Target, a T9SS type A sorting domain-containing protein from Reichenbachiella sp.: VNNQDLDRAQLYPNPVEQTLHLKPEASMMGAIQVYIFKESGKIVETTALHKTYLTQVFEIDVQNLNRGLYFVKMINDNTTATFKMSKE

Starting binder, a 124-residue nanobody: QVQLVESVGGLVQPGDSLRLSCAASGPTSSILSTAWFRQVPGKEREFVSHIADRDFALYADSVEGRFTISRDSAKRTVYLQMNTLAPEDTAAYYCAARLRTKRAYSIDDGGYSWGQGTLVTVSS

The site spanned the target's strands around Thr19, His21 and Phe58 to Asp61, along with neighbouring loops. All structures and outcomes here were computed, and none was tested experimentally. Numbering runs sequentially along each chain, without an antibody scheme. Each candidate carried one binder mutation and was compared with the working design, the best so far.

The first candidate changed leucine 32 to arginine in CDR1. The leucine packed against target Thr19, Glu59 and Asp61, and its backbone hydrogen-bonded to Thr19. Taken alone, the variant was predicted to bind less tightly than the working design. It had no reliable pose. Despite the nearby acids, a long, charged side chain may have fitted poorly.

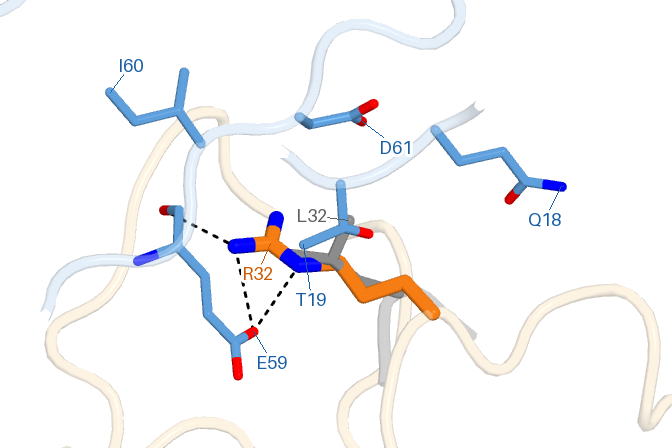
Leucine 32 to arginine near target Thr19, Glu59 and Asp61, with the old side chain gray, the new one orange and target residues blue. The close-ups each come from a single predicted structure, whose polar contacts are dashed; only those that persist from model to model count as bonds in the text.

Isoleucine 107 to proline altered a CDR3 residue that rested on target Val57 and shared a backbone hydrogen bond with it. This candidate performed far worse in the modelling, and its placement was uncertain. Proline lacks an amide hydrogen and restricts the backbone, so it probably disrupted the strand-like pairing.

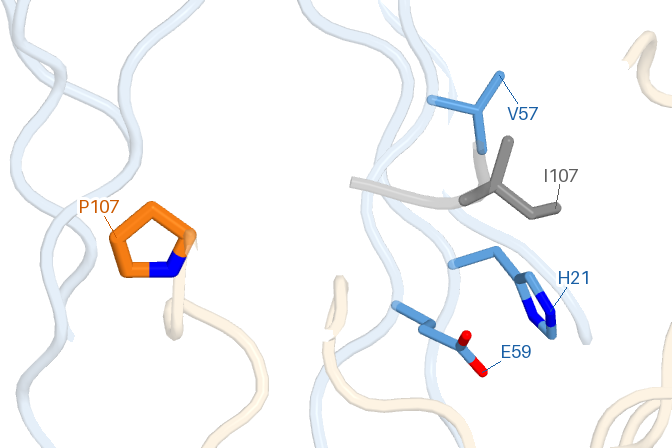
Isoleucine 107 to proline, overlaid on the earlier pose, with target His21, Val57 and Glu59.

Leucine 32 to aspartate replaced the CDR1 side chain lying on target Thr19, Glu59 and Asp61. The mutation greatly weakened predicted binding and left no dependable pose. It likely sacrificed nonpolar packing while putting a negative charge beside acidic residues.

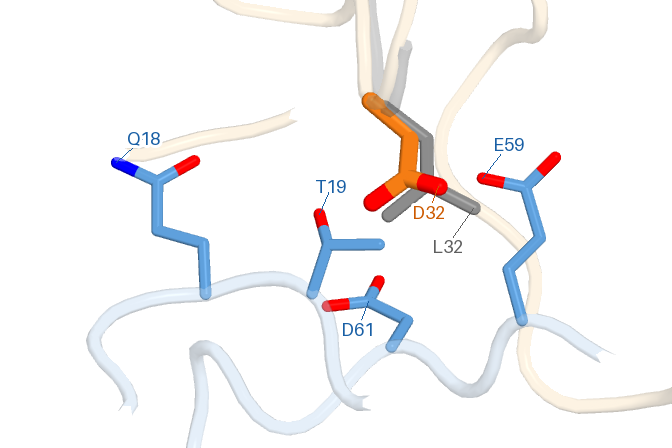
Leucine 32 to aspartate, overlaid on the earlier pose, with target Thr19, Glu59 and Asp61.

In CDR3, arginine 98 to glutamine changed the residue that formed a salt bridge with target Glu59. The variant was expected to bind far less tightly, and its position was unresolved. Glutamine can hydrogen-bond but cannot offset an acid's charge, which probably mattered here.

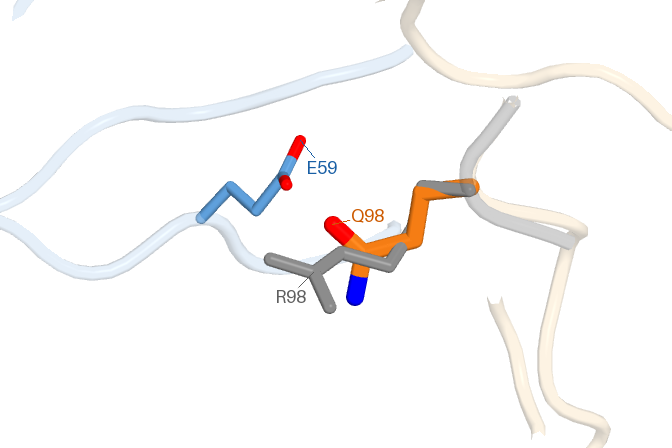
Arginine 98 to glutamine, overlaid on the earlier pose, with target Glu59.

Aspartate 53 to leucine came next, in CDR2. Although close to the like charge of target Glu17, the aspartate hydrogen-bonded to the backbone of Glu17, Gln18 and Thr19, and to the Thr19 side chain. The candidate fared far worse in prediction, with no convincing pose. A hydrocarbon side chain presumably left those polar groups without a partner.

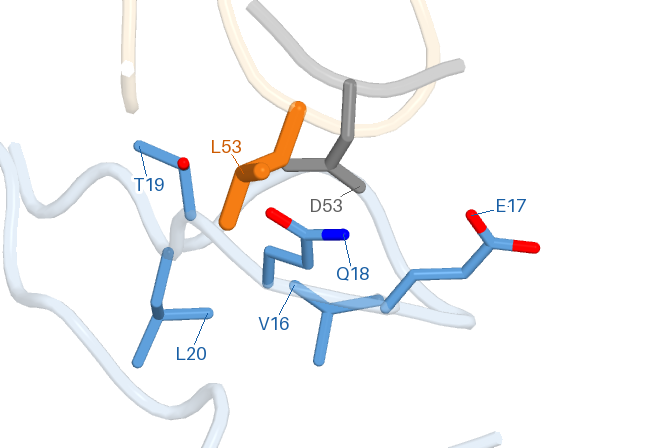
Aspartate 53 to leucine, overlaid on the earlier pose, with target Val16 to Leu20.

Leucine 58 to phenylalanine enlarged a CDR2 residue that leaned on target Val57. The change weakened computed binding, and the complex could not be placed with confidence. The rigid ring may have been too bulky for this nonpolar contact.

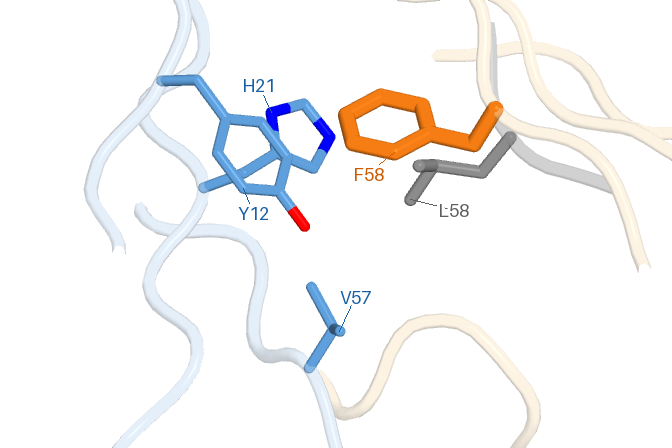
Leucine 58 to phenylalanine with target Tyr12, His21 and Val57.

Serine 106 to asparagine was tried in CDR3, where the serine hydrogen-bonded to target Gln56 and sat against Phe58. This variant was predicted to bind less tightly and lacked a trustworthy pose. The larger amide perhaps could not match the hydroxyl's geometry so close to the target strand.

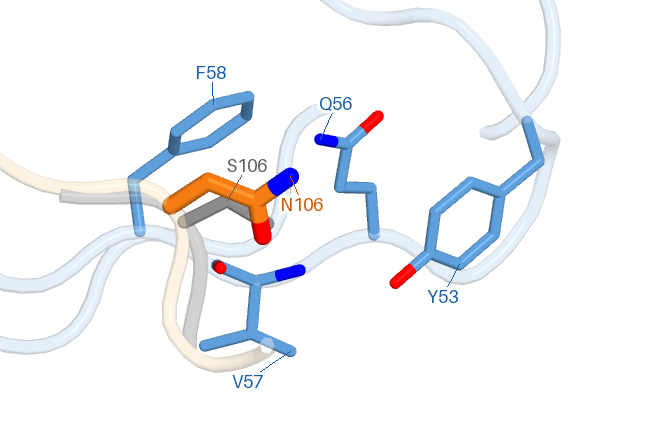
Serine 106 to asparagine with target Tyr53, Gln56, Val57 and Phe58.

Alanine 52 to glutamine lengthened a CDR2 side chain whose methyl group met target Thr19. Against the target, the modelled candidate performed far worse, and no clear pose emerged. There was probably too little room for glutamine.

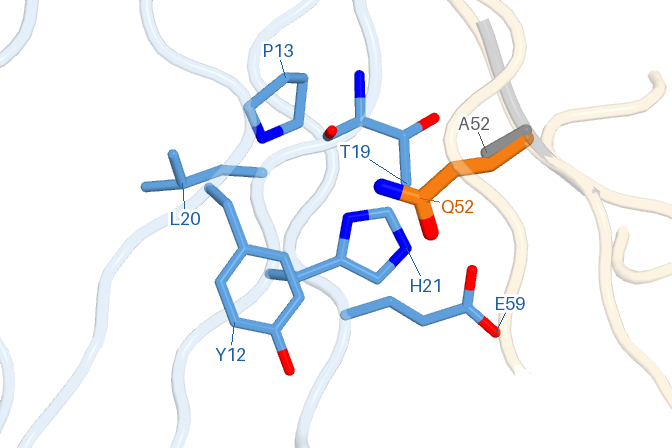
Alanine 52 to glutamine, overlaid on the earlier pose, with target Tyr12, Thr19 and His21.

Phenylalanine 56 to isoleucine replaced a CDR2 ring that packed against target Tyr12 and His21. The mutation greatly strengthened predicted binding, and this candidate became the working design. Isoleucine kept those contacts and also reached target Pro13, suggesting that a compact, branched shape fitted the patch better. Elsewhere, binder Ser106 gained a hydrogen bond to the backbone of target Val57, while binder Arg100 let go of target Gln18 and binder Arg103 of target Glu45 and Ile60.

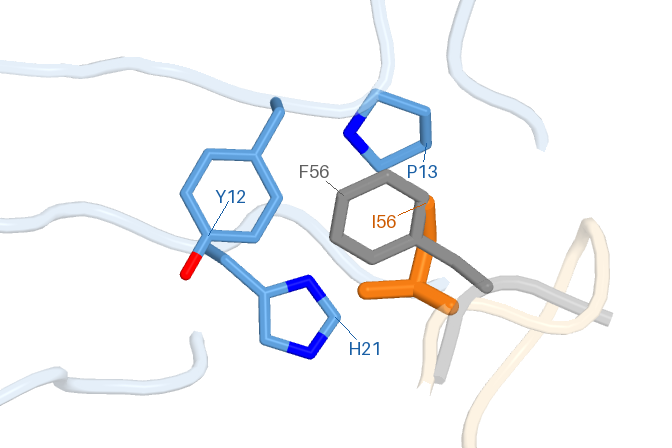
Phenylalanine 56 to isoleucine with target Tyr12, Pro13 and His21.

Arginine 100 to valine shortened a CDR3 residue that lay against target Asp61 and Gln63 and hydrogen-bonded to the latter. The variant was expected to bind far less tightly. Valine touched only Asp61, although binder Asp53 gained packing on target Glu17. Arginine's reach and polar tip probably suited this acidic, polar edge.

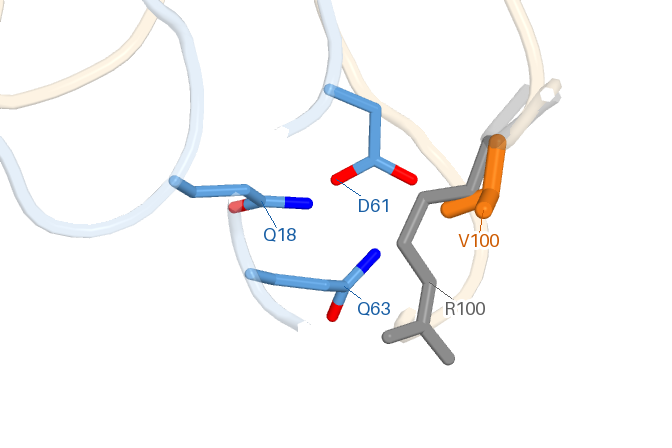
Arginine 100 to valine with target Gln18, Asp61 and Gln63.

Arginine 98 to leucine put a nonpolar residue in place of the CDR3 salt-bridge partner of target Glu59. It performed far worse in the calculations, without a credible pose. Together with the glutamine result, this suggested that the positive charge mattered.

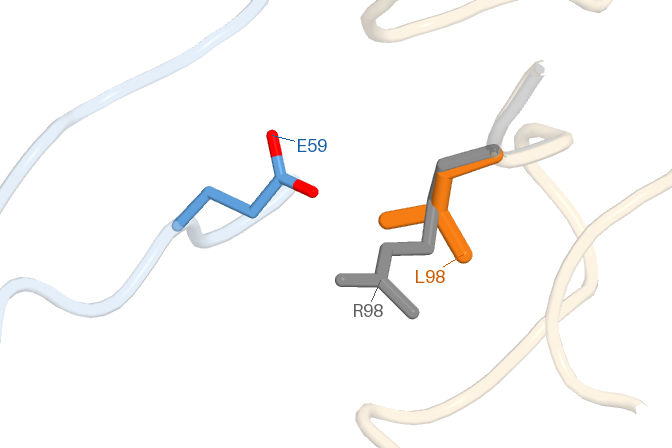
Arginine 98 to leucine, overlaid on the earlier pose, with target Glu59.

Threonine 101 to serine removed a methyl group from a CDR3 residue that only grazed target Asp61. The change strengthened predicted binding and was carried forward alongside Ile56. Serine made the same marginal contact, so the contacts did not explain the gain.

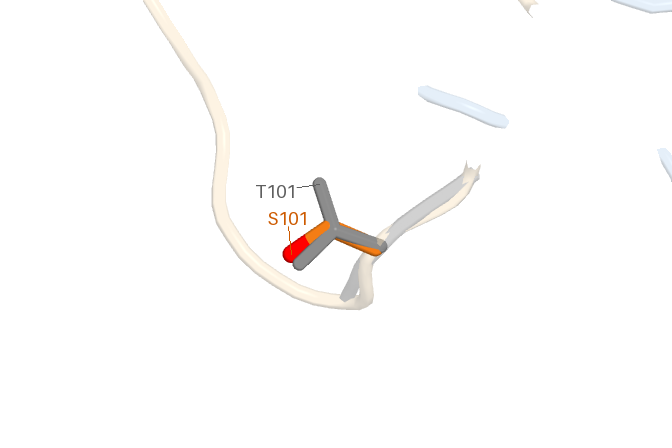
Threonine 101 to serine, with no target residue close enough to be drawn.

Aspartate 53 to threonine altered the CDR2 residue that now hydrogen-bonded to the backbone of target Glu17 and Gln18 and packed on Gln18 and Thr19. The candidate was predicted to bind far less tightly, and its pose was doubtful. A short, neutral hydroxyl apparently could not stand in for the carboxylate.

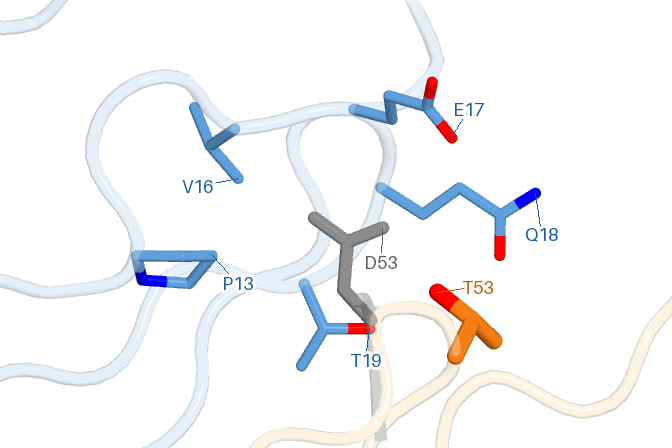
Aspartate 53 to threonine, overlaid on the earlier pose, with target Glu17, Gln18 and Thr19.

Arginine 103 to glycine removed a CDR3 side chain that by then had no persistent target contact. This variant performed better in the modelling and became the working design, retaining Ile56 and Ser101. Glycine merely brushed target Thr47, Glu59 and Ile60. Less bulk or a freer backbone may have helped the loop settle.

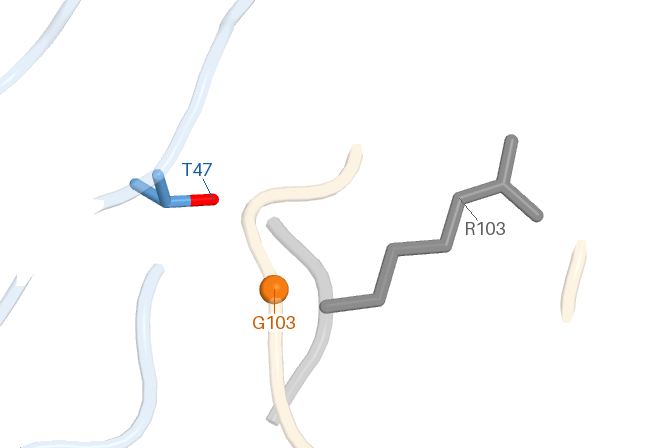
Arginine 103 to glycine with target Thr47.

Aspartate 53 to asparagine kept the shape of the CDR2 side chain bonded to the backbone of target Gln18 and Thr19, while removing its charge near Glu17. The mutation sharply weakened computed binding and gave no reliable pose. As with leucine and threonine, losing a strong hydrogen-bond acceptor seemed to outweigh any relief from repulsion.

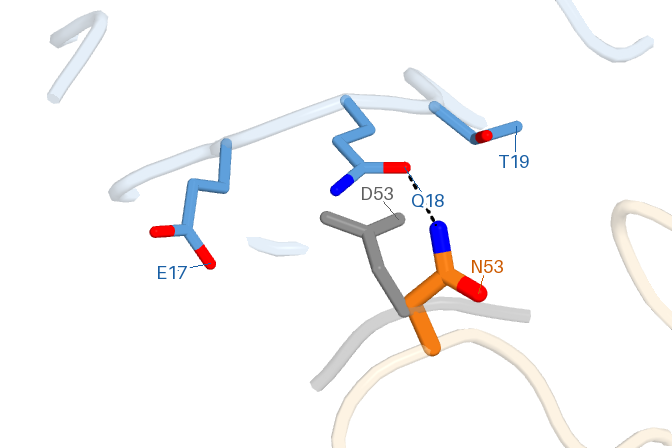
Aspartate 53 to asparagine with target Glu17, Gln18 and Thr19.

Leucine 32 to arginine was tried again on the updated working design, where the leucine still lay on target Thr19, Glu59 and Asp61. The variant was expected to bind far less tightly and could not be positioned with any certainty. Neither charge had suited this spot, pointing to a need for nonpolar packing.

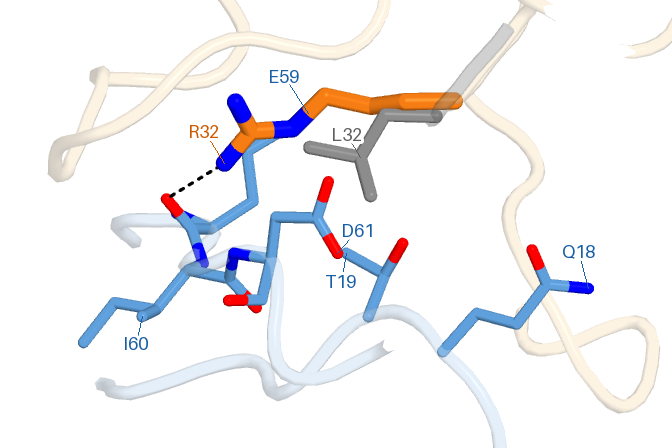
Leucine 32 to arginine with target Gln18, Thr19, Glu59 and Asp61.

Arginine 54 to glycine deleted a CDR2 side chain that rested on target Pro13 and formed salt bridges with Glu17 and Glu88. The candidate performed on par with the working design in prediction and was not adopted. Glycine made no lasting contact, so those salt bridges apparently added little, perhaps because water competed for the charges.

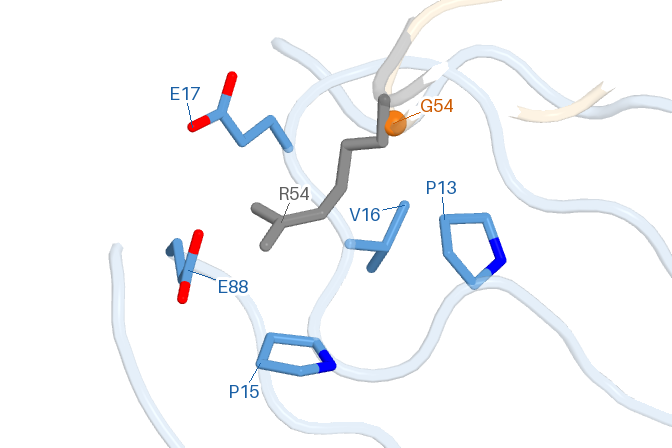
Arginine 54 to glycine with target Pro13, Glu17 and Glu88.

Serine 101 to tyrosine placed a ring at the CDR3 position that skimmed target Asp61. It greatly weakened predicted binding. Tyrosine still hardly met the target, but binder Leu32 lost its packing on target Thr19 and Glu59. Binder His50 switched its hydrogen bond from target His21 to Glu59, and binder Asp53 and Arg54 gained bonds to the target backbone. The bulk may have shifted the interface indirectly.

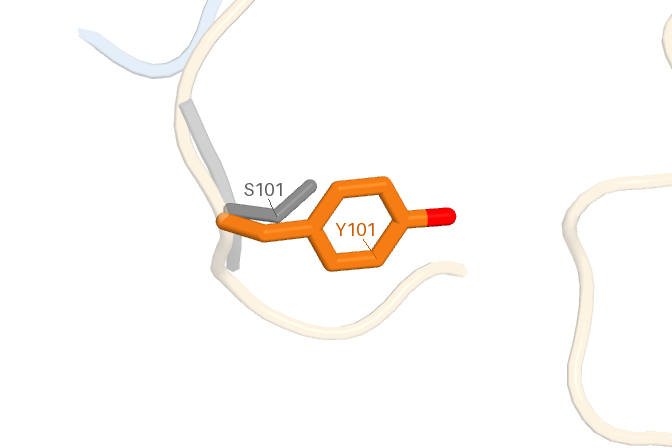
Serine 101 to tyrosine, with no target residue close enough to be drawn.

Serine 33 to threonine added a methyl group to a CDR1 residue hydrogen-bonded to target Glu59. The variant was predicted to bind about as tightly as the working design, which stayed unchanged. Threonine kept the bond and packed on target Thr19 and Glu59, and binder Arg54 bonded to the backbone of target Pro15. However, binder Leu32 lost its backbone bond to Thr19 and its packing on Glu59, so gains and losses probably cancelled.

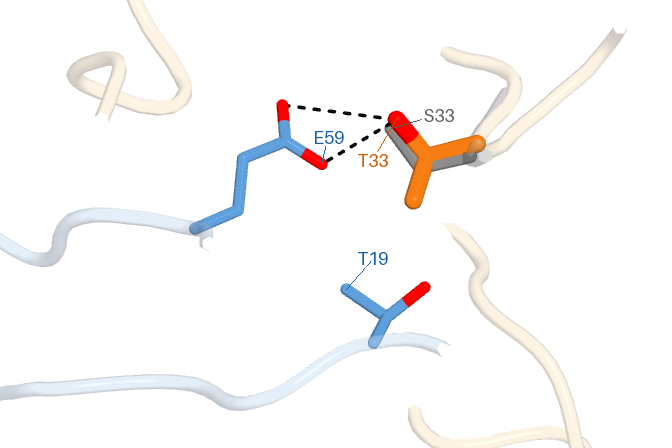
Serine 33 to threonine with target Thr19 and Glu59.

The best design overall combined phenylalanine 56 to isoleucine, threonine 101 to serine and arginine 103 to glycine. It was predicted to bind far better than the starting nanobody, with a confidently modelled interface.

Final sequence: QVQLVESVGGLVQPGDSLRLSCAASGPTSSILSTAWFRQVPGKEREFVSHIADRDIALYADSVEGRFTISRDSAKRTVYLQMNTLAPEDTAAYYCAARLRSKGAYSIDDGGYSWGQGTLVTVSS

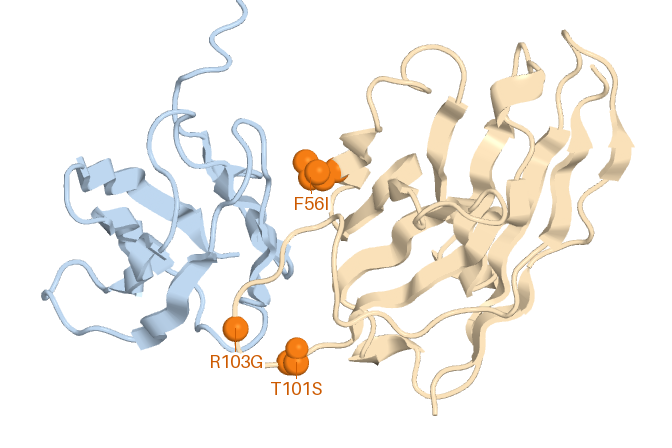
The final complex, with the target pale blue, the binder pale orange and side chains that differ from the start as orange spheres.

The predictions favored a binder whose residues 105 and 107 paired, backbone to backbone, with target Glu59 and Val57, and whose Asp53 carboxylate held the target backbone at Gln18 and Thr19. They favored arginine at binder position 98 for target Glu59, and at 100 for target Asp61 and Gln63. Aliphatic side chains suited the packing sites: binder Leu32 over target Thr19, Ile56 against target Tyr12, Pro13 and His21, and Leu58 on target Val57.

Small residues were preferred at binder positions 52, 101, 103 and 106, while 33 accepted serine or threonine and 54 tolerated losing its side chain. The predictions argued against charge at binder position 32, neutral replacements at 53, 98 or 100, aromatic rings at 56, 58 or 101, and proline at 107.